# Antibody mutations against myotubularin related protein 7

The target, myotubularin related protein 7: MEHIRTPKVENVRLVDRVSPKKAALGTLYLTATHVIFVENSPDTRKETWILHSQISTIEKQATTATGCPLLIRCKNFQIIQLIIPQERDCHDVYISLIRLARPGS

The starting antibody Fv, with heavy (HC) and light (LC) chains each numbered sequentially: VH: QVQLVQSGAEVKKPGASVKVSCKASGYTSIYAVTHWVRQAPGQGLEWMGETNERIGATTYNEKFKGKATMTRDTSTSTAYMELSSLRSEDTAVYYCTIGNWRRPSDVYWGQGTLVTVSS VL: DIVMTQTPLSLSVTPGQPASISCRSSQSLRVNEDFTKLEWYLQKPGQSPKLLIYKASDRYSGVPDRFSGSGSGTGFTLKISRVEAEDVGVYYCFQTFQTPYTFGGGTKLEIK

Here is the predicted structure of the unmutated complex.
């Protein structure tokens, strides 16, 4: 898919906005239709699937010691905050999502 | 009993293409991931990429982007890897392997397919 | 890319004696206290690689308990407490922490 710079990013944290210390460790996938976060824990088996068309805004924040924060706001007012460990991967994900989701719609 | 059976050895000329198959039997998991690994003669192992069919994602080692195309036929439980524009440096044994991202102990390997590229 | 460096390149061991193989990664492979994405494989002559150790220290099903893995972070060791003739082959460490996944260069084990 020509708009996807990196289809898989490992060791991503999905942050709970209410309880940030309860971040889930998992793998981020980008497909032609979805952003997908899959938790690494075999006990939870939780997956988060977000249609690109349901994304309102995407914000890449300044990289910190814990990684590069990426904030995704959805049309249903859901907020997804990811911490991507490598700045390069965070940039590639951000660019890919801007192209695939076309935020501001 | 889990078994990965790969297609037979191939001899190709430079510039040709080859498509290696890998049929899985006795294993079903929604978390299964198929990988391809190459081993040039007398050399070590090199990871080429993976396909996660359920997620719909294929991740290539950058070294093999444009050289390898990885696909799967779910109806036959068969994975494929096509190598294009073959060169003598592509001579190697190519392995398919299945891993499970939620069960790290679920690992299975095919027998390997020798692809020889010679004029 | 994460570089995996194995030492020694080869070793020759008298049957019944211990063997130790080292692997170093160019960056940490530790996800958390209980999860390090490091595997050890054995490739016997003429065979496909076989998993020995996953998560740096967990033995794969059917692997004899004379094989043990240790380490976290960037330094890892595979130990064989008593080498047997069937242990001959090339041992590889392998990281699945970050794509592209990478193998070490291999360590050939031979019997004296």
């Amino acid at each position: 898919m020509e708009h996807i710079r990196t289809p898989k990013v490992e060791n991503v944290r999905l942050v709970d906005r209410v309880s940030p210390k309860k971040a889930a460790l998992g793998t981020l996938y980008l497909t032609a239709t979805h952003v997908i976060f899959v938790e690494n824990s075999p006990d939870t088996r939780k997956e988060t699937w977000i249609l690109h068309s349901q994304i309102s805004t995407i914000e890449k924040q300044a990289t910190t010691a814990t990684g590069c924060p990426l904030l995704i706001r959805c049309k249903n007012f859901q907020i997804i905050q990811l911490i991507i460990p490598q700045e390069r991967d965070c940039h590639d994900v951000y660019i890919s999502l801007i192209r695939l989701a076309r935020p501001g719609s | 009993q889990v078994q990965l059976v790969q297609s037979g050895a191939e001899v190709k000329k430079p510039g040709a293409s080859v498509k290696v198959s890998c049929k899985a039997s006795g294993y079903t998991s929604i978390y299964a991931v198929t990988h391809w690994v190459r081993q040039a003669p007398g050399q070590g192992l090199e990871w080429m990429g993976e396909t996660n069919e359920r997620i719909g994602a294929t991740t290539y080692n950058e070294k093999f982007k444009g050289k390898a195309t990885m696909t799967r036929d779910t109806s036959t439980s068969t994975a494929y890897m096509e190598l294009s524009s073959l060169r003598s440096e592509d001579t190697a044994v190519y392995y398919c392997t299945i891993g499970n991202w939620r069960r790290p102990s679920d690992v299975y390997w095919g027998q390997g397919t020798l692809v020889t590229v010679s004029s | 890319d994460i570089v995996m460096t194995q030492t020694p390149l080869s070793l020759s061991v008298t049957p019944g004696q211990p063997a130790s193989i080292s692997c170093r990664s160019s960056q940490s492979l530790r996800v958390n206290e209980d999860f390090t994405k490091l595997e050890w494989y054995l490739q016997k002559p003429g065979q496909s690689p076989k998993l020995l150790i996953y998560k740096a220290s967990d033995r794969y099903s059917g692997v004899p308990d004379r094989f043990s893995g240790s380490g976290s972070g960037t330094g890892f060791t595979l130990k064989i407490s008593r080498v047997e003739a069937e242990d001959v082959g090339v041992y590889y460490c392998f990281q699945t922490f970050q794509t592209p996944y990478t193998f070490g260069g291999g360590t050939k084990l031979e019997i004296k």

All structures and effects on binding here are a prediction model's presumably sensible guesses, and none has been measured.

## 1. LC tyrosine 101 to arginine

LC Tyr101, in CDR-L3, hydrogen-bonds to target Lys8 and Glu10 and rests against Glu10. With arginine, predicted affinity falls sharply. The complex cannot be modelled reliably, suggesting that a positive charge beside Lys8 is a poor substitute for the ring and its hydroxyl.

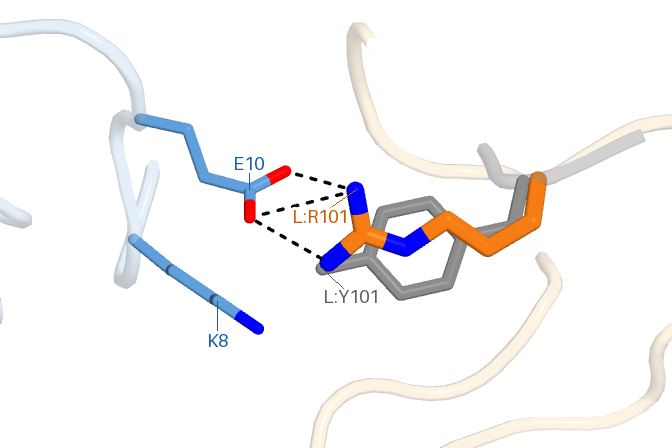
LC tyrosine 101 (gray) to arginine (orange), with target Lys8 and Glu10 (blue). In every panel, a dashed line is a polar contact in that particular model; only those that persist from model to model count as bonds in the text.

## 2. HC arginine 102 to glutamate, LC tyrosine 101 to leucine

HC Arg102, in CDR-H3, hydrogen-bonds to the target's Pro42 backbone and lies against Pro42 and the like-charged Arg45. LC Tyr101 engages target Lys8 and Glu10. This variant ranks far lower. It has no dependable binding geometry, and this comparison cannot separate the mutations.

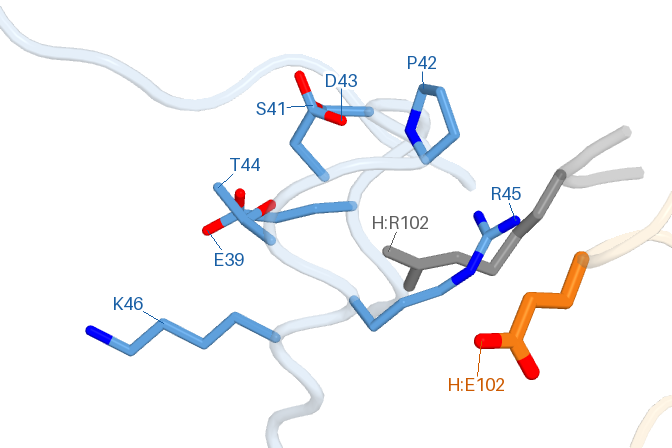
HC arginine 102 to glutamate, near target Pro42 and Arg45.

## 3. HC glutamate 50 to tryptophan, LC phenylalanine 97 to histidine

HC Glu50, in CDR-H2, forms a salt bridge with target Lys8. LC Phe97, in CDR-L3, touches target Asn11 and hydrogen-bonds to it through the backbone. The predicted effect is strongly negative, and the antibody's placement becomes uncertain. Losing the salt bridge is a plausible cause, though either mutation could be responsible.

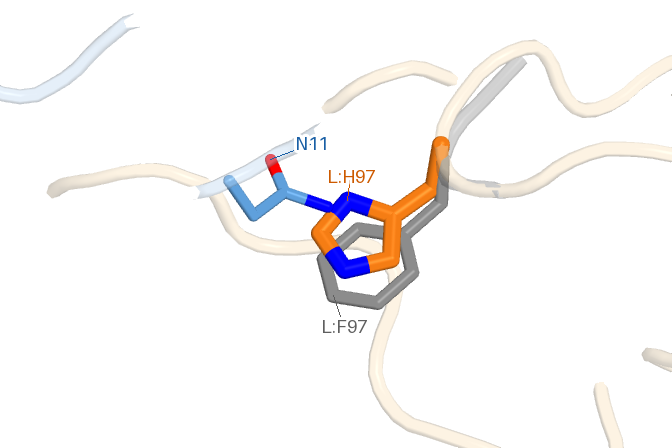
LC phenylalanine 97 to histidine near target Asn11, with the variant superimposed on the earlier pose.

## 4. HC arginine 54 to lysine

HC Arg54, in CDR-H2, makes a salt bridge with target Glu47. The lysine variant ranks about the same and is not kept. Lysine preserves the bridge and contacts target Trp49, so either positive side chain seems to serve.

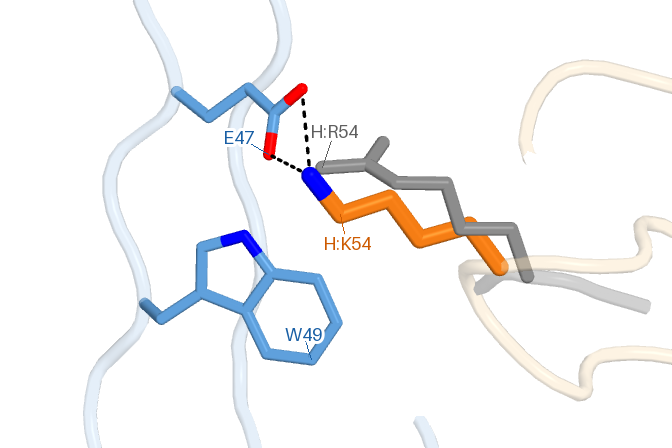
HC arginine 54 to lysine, with target Glu47 and Trp49.

## 5. LC tyrosine 101 to leucine

The tyrosine that bonds to target Lys8 and Glu10 now becomes leucine with no accompanying mutation. The variant is expected to be a much weaker binder, and no reliable complex emerges. Leucine cannot make tyrosine's side-chain hydrogen bonds, a loss that could also account for variant 2.

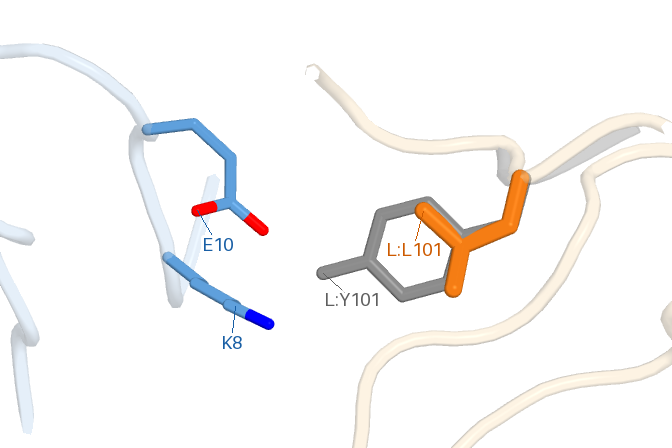
LC tyrosine 101 to leucine, with target Lys8 and Glu10.

## 6. HC threonine 58 to isoleucine

HC Thr58, in CDR-H2, only grazes target Pro7. Predicted affinity holds steady, and the starting design remains the running best. Isoleucine is just as peripheral, so its hydrophobic surface probably finds little to cover.

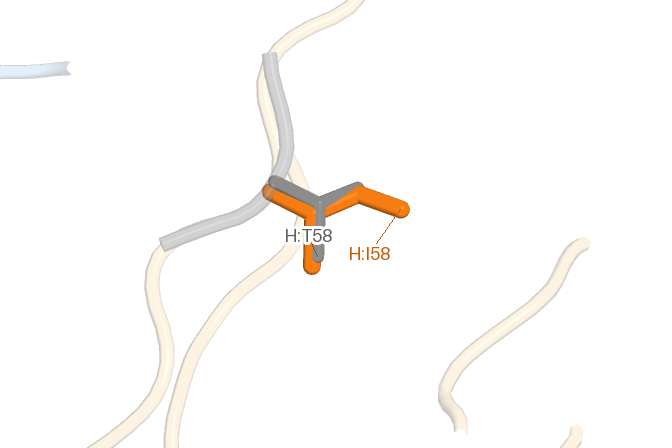
HC threonine 58 to isoleucine, with no target residue near enough to draw.

## 7. HC glutamate 50 to glutamine, HC arginine 102 to proline

HC Glu50 pairs with target Lys8, while HC Arg102 meets the target loop at Pro42 and Arg45. The variant ranks far worse and cannot be placed with confidence. Glutamine removes a charge, and proline removes hydrogen-bond donors and constrains the backbone; either could explain the drop.

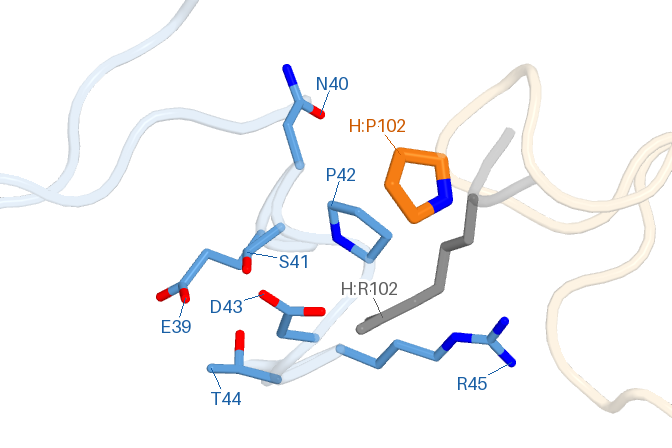
HC arginine 102 to proline, beside target Glu39 through Arg45.

## 8. HC tryptophan 101 to tyrosine

HC Trp101, in CDR-H3, sits against target Val38. Predicted affinity rises, and this variant becomes the running best. Tyrosine keeps that contact and adds a hydrogen bond to target Glu47, so it probably suits a hydrophobic spot with a charged rim.

Elsewhere, HC Thr59, Arg102 and Pro104 gain contacts with target Lys8, Glu47 and Pro42, respectively. LC Phe97 loses its bond to target Asn11, and LC Tyr101 its packing against target Glu10.

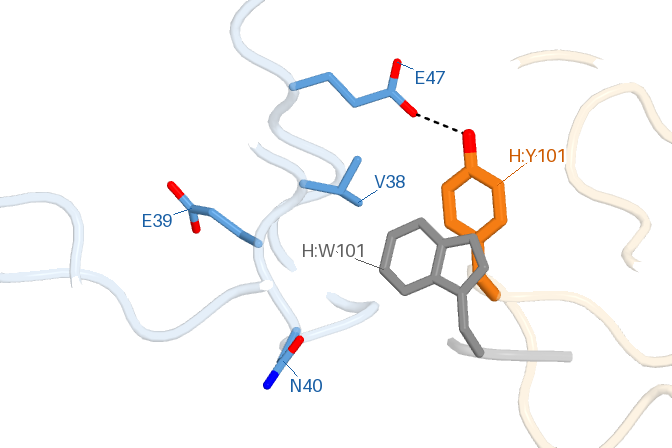
HC tryptophan 101 to tyrosine, with target Val38 and Glu47.

## 9. HC arginine 54 to asparagine, HC glycine 56 to serine

HC Arg54 now pairs with target Glu47 and leans on Trp49, while HC Gly56 scarcely reaches target Thr31. Predicted affinity falls steeply, leaving no trustworthy geometry. Neutral asparagine cannot keep the salt bridge, and serine may strain CDR-H2, but their effects are not separated.

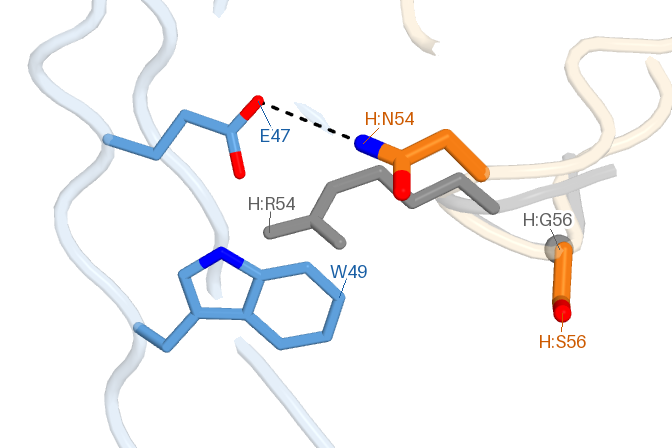
HC arginine 54 to asparagine and glycine 56 to serine, with target Glu47 and Trp49.

## 10. LC glutamine 98 to serine

LC Gln98, in CDR-L3, brushes target Glu10 and Asn11. The predicted effect is neutral, so glutamine stays. Serine brushes only Glu10, LC Thr99 loses a hydrogen bond to that residue, and HC Arg102 gains one to the target's Lys46 backbone. This side chain appears to contribute little.

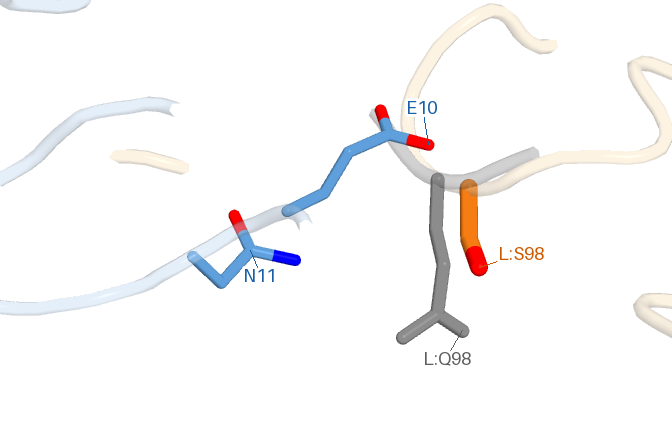
LC glutamine 98 to serine, with target Glu10 and Asn11.

## 11. HC arginine 102 to lysine

In the running best, HC Arg102 lies against target Arg45 and Glu47, bonding to the former's backbone and forming a salt bridge with the latter. Lysine ranks about level and is not adopted. It bonds instead to the backbone of target Glu39 and Thr44, which may compensate. LC Phe97 regains its bond to target Asn11, while LC Thr99 loses one to target Glu10.

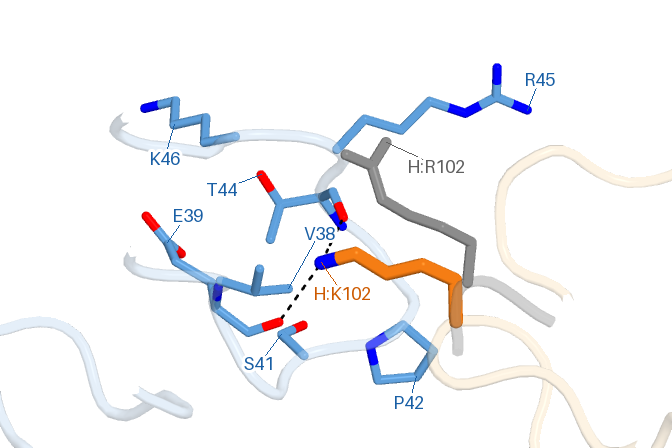
HC arginine 102 to lysine, with target Glu39, Thr44 and Arg45.

## 12. LC valine 31 to alanine

LC Val31, in CDR-L1, currently contacts target Asn40. The alanine variant ranks higher and becomes the running best. Alanine only skims target Asn11 and Leu25, so its own contacts do not explain the gain.

The smaller side chain may let the antibody settle differently. HC Arg102 gains bonds to the backbone of target Glu39 and Lys46, HC Thr59 shifts from target Lys8 to Pro7, and HC Ala57 eases off target Tyr29.

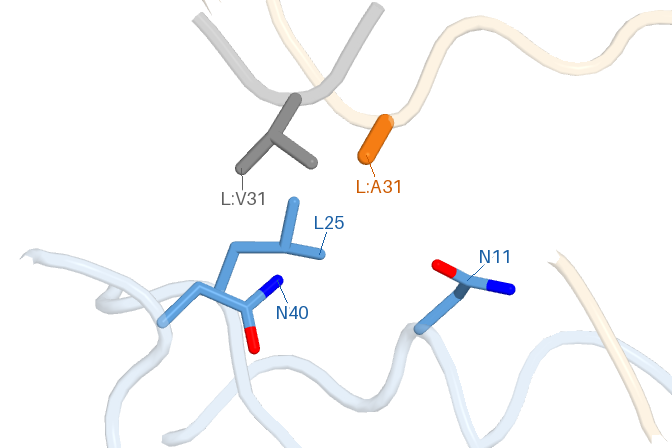
LC valine 31 to alanine, with target Asn11, Leu25 and Asn40.

## 13. HC arginine 102 to leucine

HC Arg102 now bonds to the backbone of target Glu39, Arg45 and Lys46, rests on Arg45 and pairs with Glu47. With leucine, the design is expected to be a far weaker binder. Of those interactions, only packing against Arg45 survives. New contacts, HC Tyr31 with target Arg45 and LC Lys37 with target Glu10, apparently cannot replace the lost polar bonds.

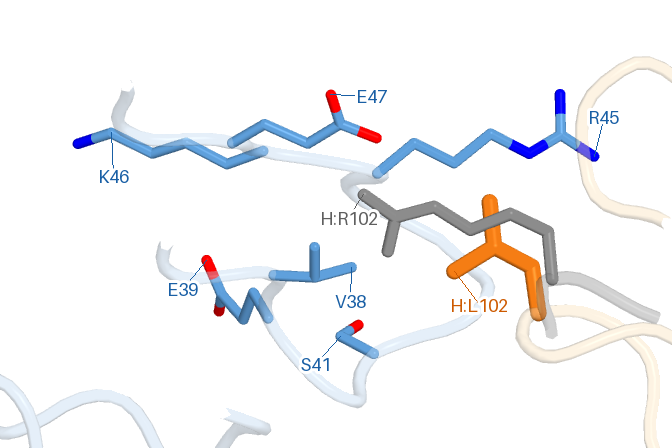
HC arginine 102 to leucine, with target Glu39, Arg45, Lys46 and Glu47.

## 14. HC arginine 102 to threonine

The same arginine, with its backbone bonds and salt bridge, becomes a small polar residue. The variant ranks much lower. Threonine touches target Arg45, as does HC Tyr31, but seems too short to hydrogen-bond to the target backbone.

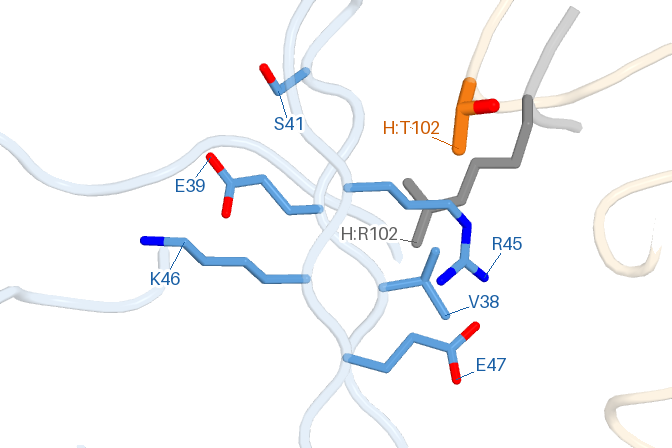
HC arginine 102 to threonine, with target Glu39, Arg45, Lys46 and Glu47.

## 15. HC alanine 57 to valine, HC arginine 102 to tyrosine

HC Ala57, in CDR-H2, hardly meets target Tyr29, while HC Arg102 engages target Glu39, Arg45, Lys46 and Glu47. The predicted effect is positive, and both mutations enter the running best.

Valine fits against target Pro7 and Tyr29. Tyrosine bonds to the target's Glu39 backbone and lies along Asn40, Ser41, Pro42 and Arg45. HC Asn52 gains a bond to target Tyr29 and HC Tyr31 meets target Arg45, although HC Tyr101 loses its bond to target Glu47. Broader packing with a retained backbone bond probably helps, but neither mutation can be credited alone.

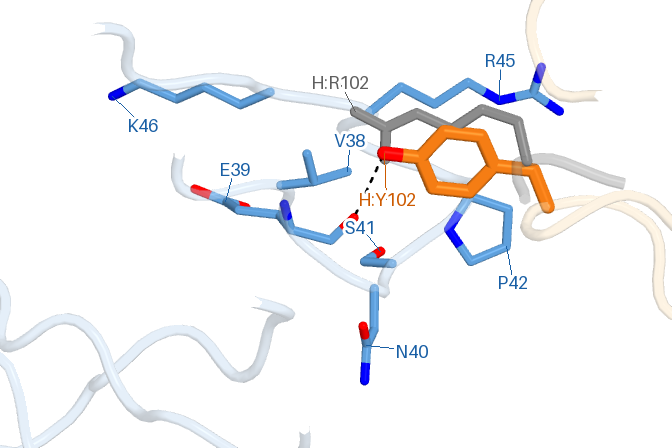
HC arginine 102 to tyrosine, with target Glu39 through Pro42 and Arg45.

## 16. LC threonine 99 to aspartate

LC Thr99, in CDR-L3, hydrogen-bonds through its backbone to target Glu10. The variant ranks worse. Aspartate forms a salt bridge with target Lys8 but sits near Glu10, and HC Arg103 approaches target Arg45. Repulsion between like charges likely outweighs the new bridge.

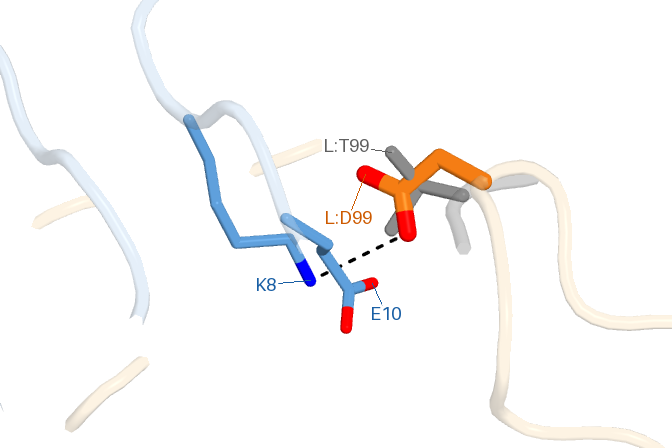
LC threonine 99 to aspartate, with target Lys8 and Glu10.

## 17. HC isoleucine 55 to valine, LC threonine 99 to serine

HC Ile55, in CDR-H2, nestles among target Tyr29, Ile36 and Trp49, and LC Thr99 bonds to target Glu10. Predicted affinity is essentially unchanged, so neither mutation is kept. Valine loses Trp49, while serine keeps the backbone bond and adds hydrogen bonds to target Lys8 and Glu10. The gains and losses may cancel.

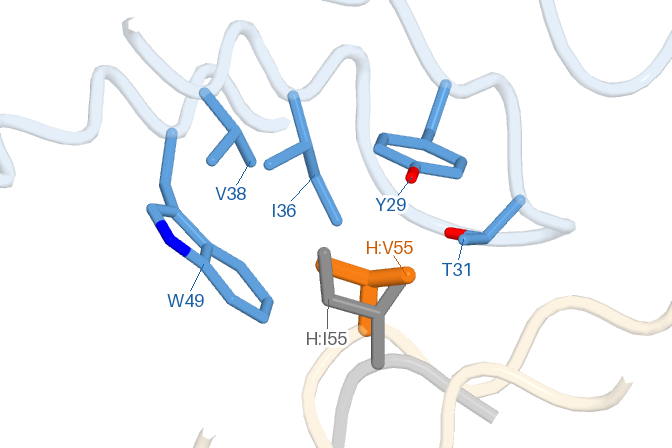
HC isoleucine 55 to valine, with target Tyr29, Ile36 and Trp49.

## What the predictions favor

Variant 15 is the overall best, ranking far above the start with a confidently modelled interface. It carries HC alanine 57 to valine, HC tryptophan 101 to tyrosine, HC arginine 102 to tyrosine and LC valine 31 to alanine.

Its sequence: VH: QVQLVQSGAEVKKPGASVKVSCKASGYTSIYAVTHWVRQAPGQGLEWMGETNERIGVTTYNEKFKGKATMTRDTSTSTAYMELSSLRSEDTAVYYCTIGNYYRPSDVYWGQGTLVTVSS VL: DIVMTQTPLSLSVTPGQPASISCRSSQSLRANEDFTKLEWYLQKPGQSPKLLIYKASDRYSGVPDRFSGSGSGTGFTLKISRVEAEDVGVYYCFQTFQTPYTFGGGTKLEIK

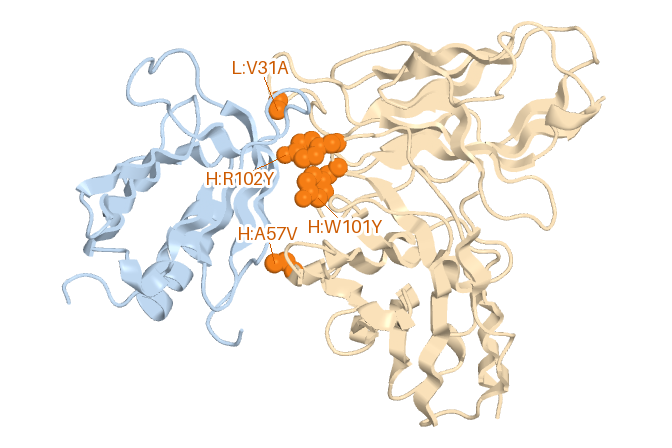
The final complex, with the target pale blue, the binder pale orange and side chains that differ from the start as orange spheres.

In CDR-H2, the predictions favor hydrophobic side chains at HC 55 and 57 to cover target Pro7, Tyr29, Ile36 and Trp49. They also appear to favor an acid at HC 50 for target Lys8 and a base at HC 54 for target Glu47, although these charges are removed only in double mutants.

In CDR-H3, they favor tyrosine at HC 101 against target Val38, and a long hydrogen-bond donor at HC 102 that reaches the target backbone: arginine, lysine or, alongside HC Val57, tyrosine. In the light chain, they favor a small residue at LC 31 and tyrosine at LC 101, bonding to target Lys8 and Glu10.

The choices predicted to weaken binding are leucine or threonine at HC 102, leucine or arginine at LC 101, and aspartate at LC 99, where a charge that attracts target Lys8 must also sit beside Glu10.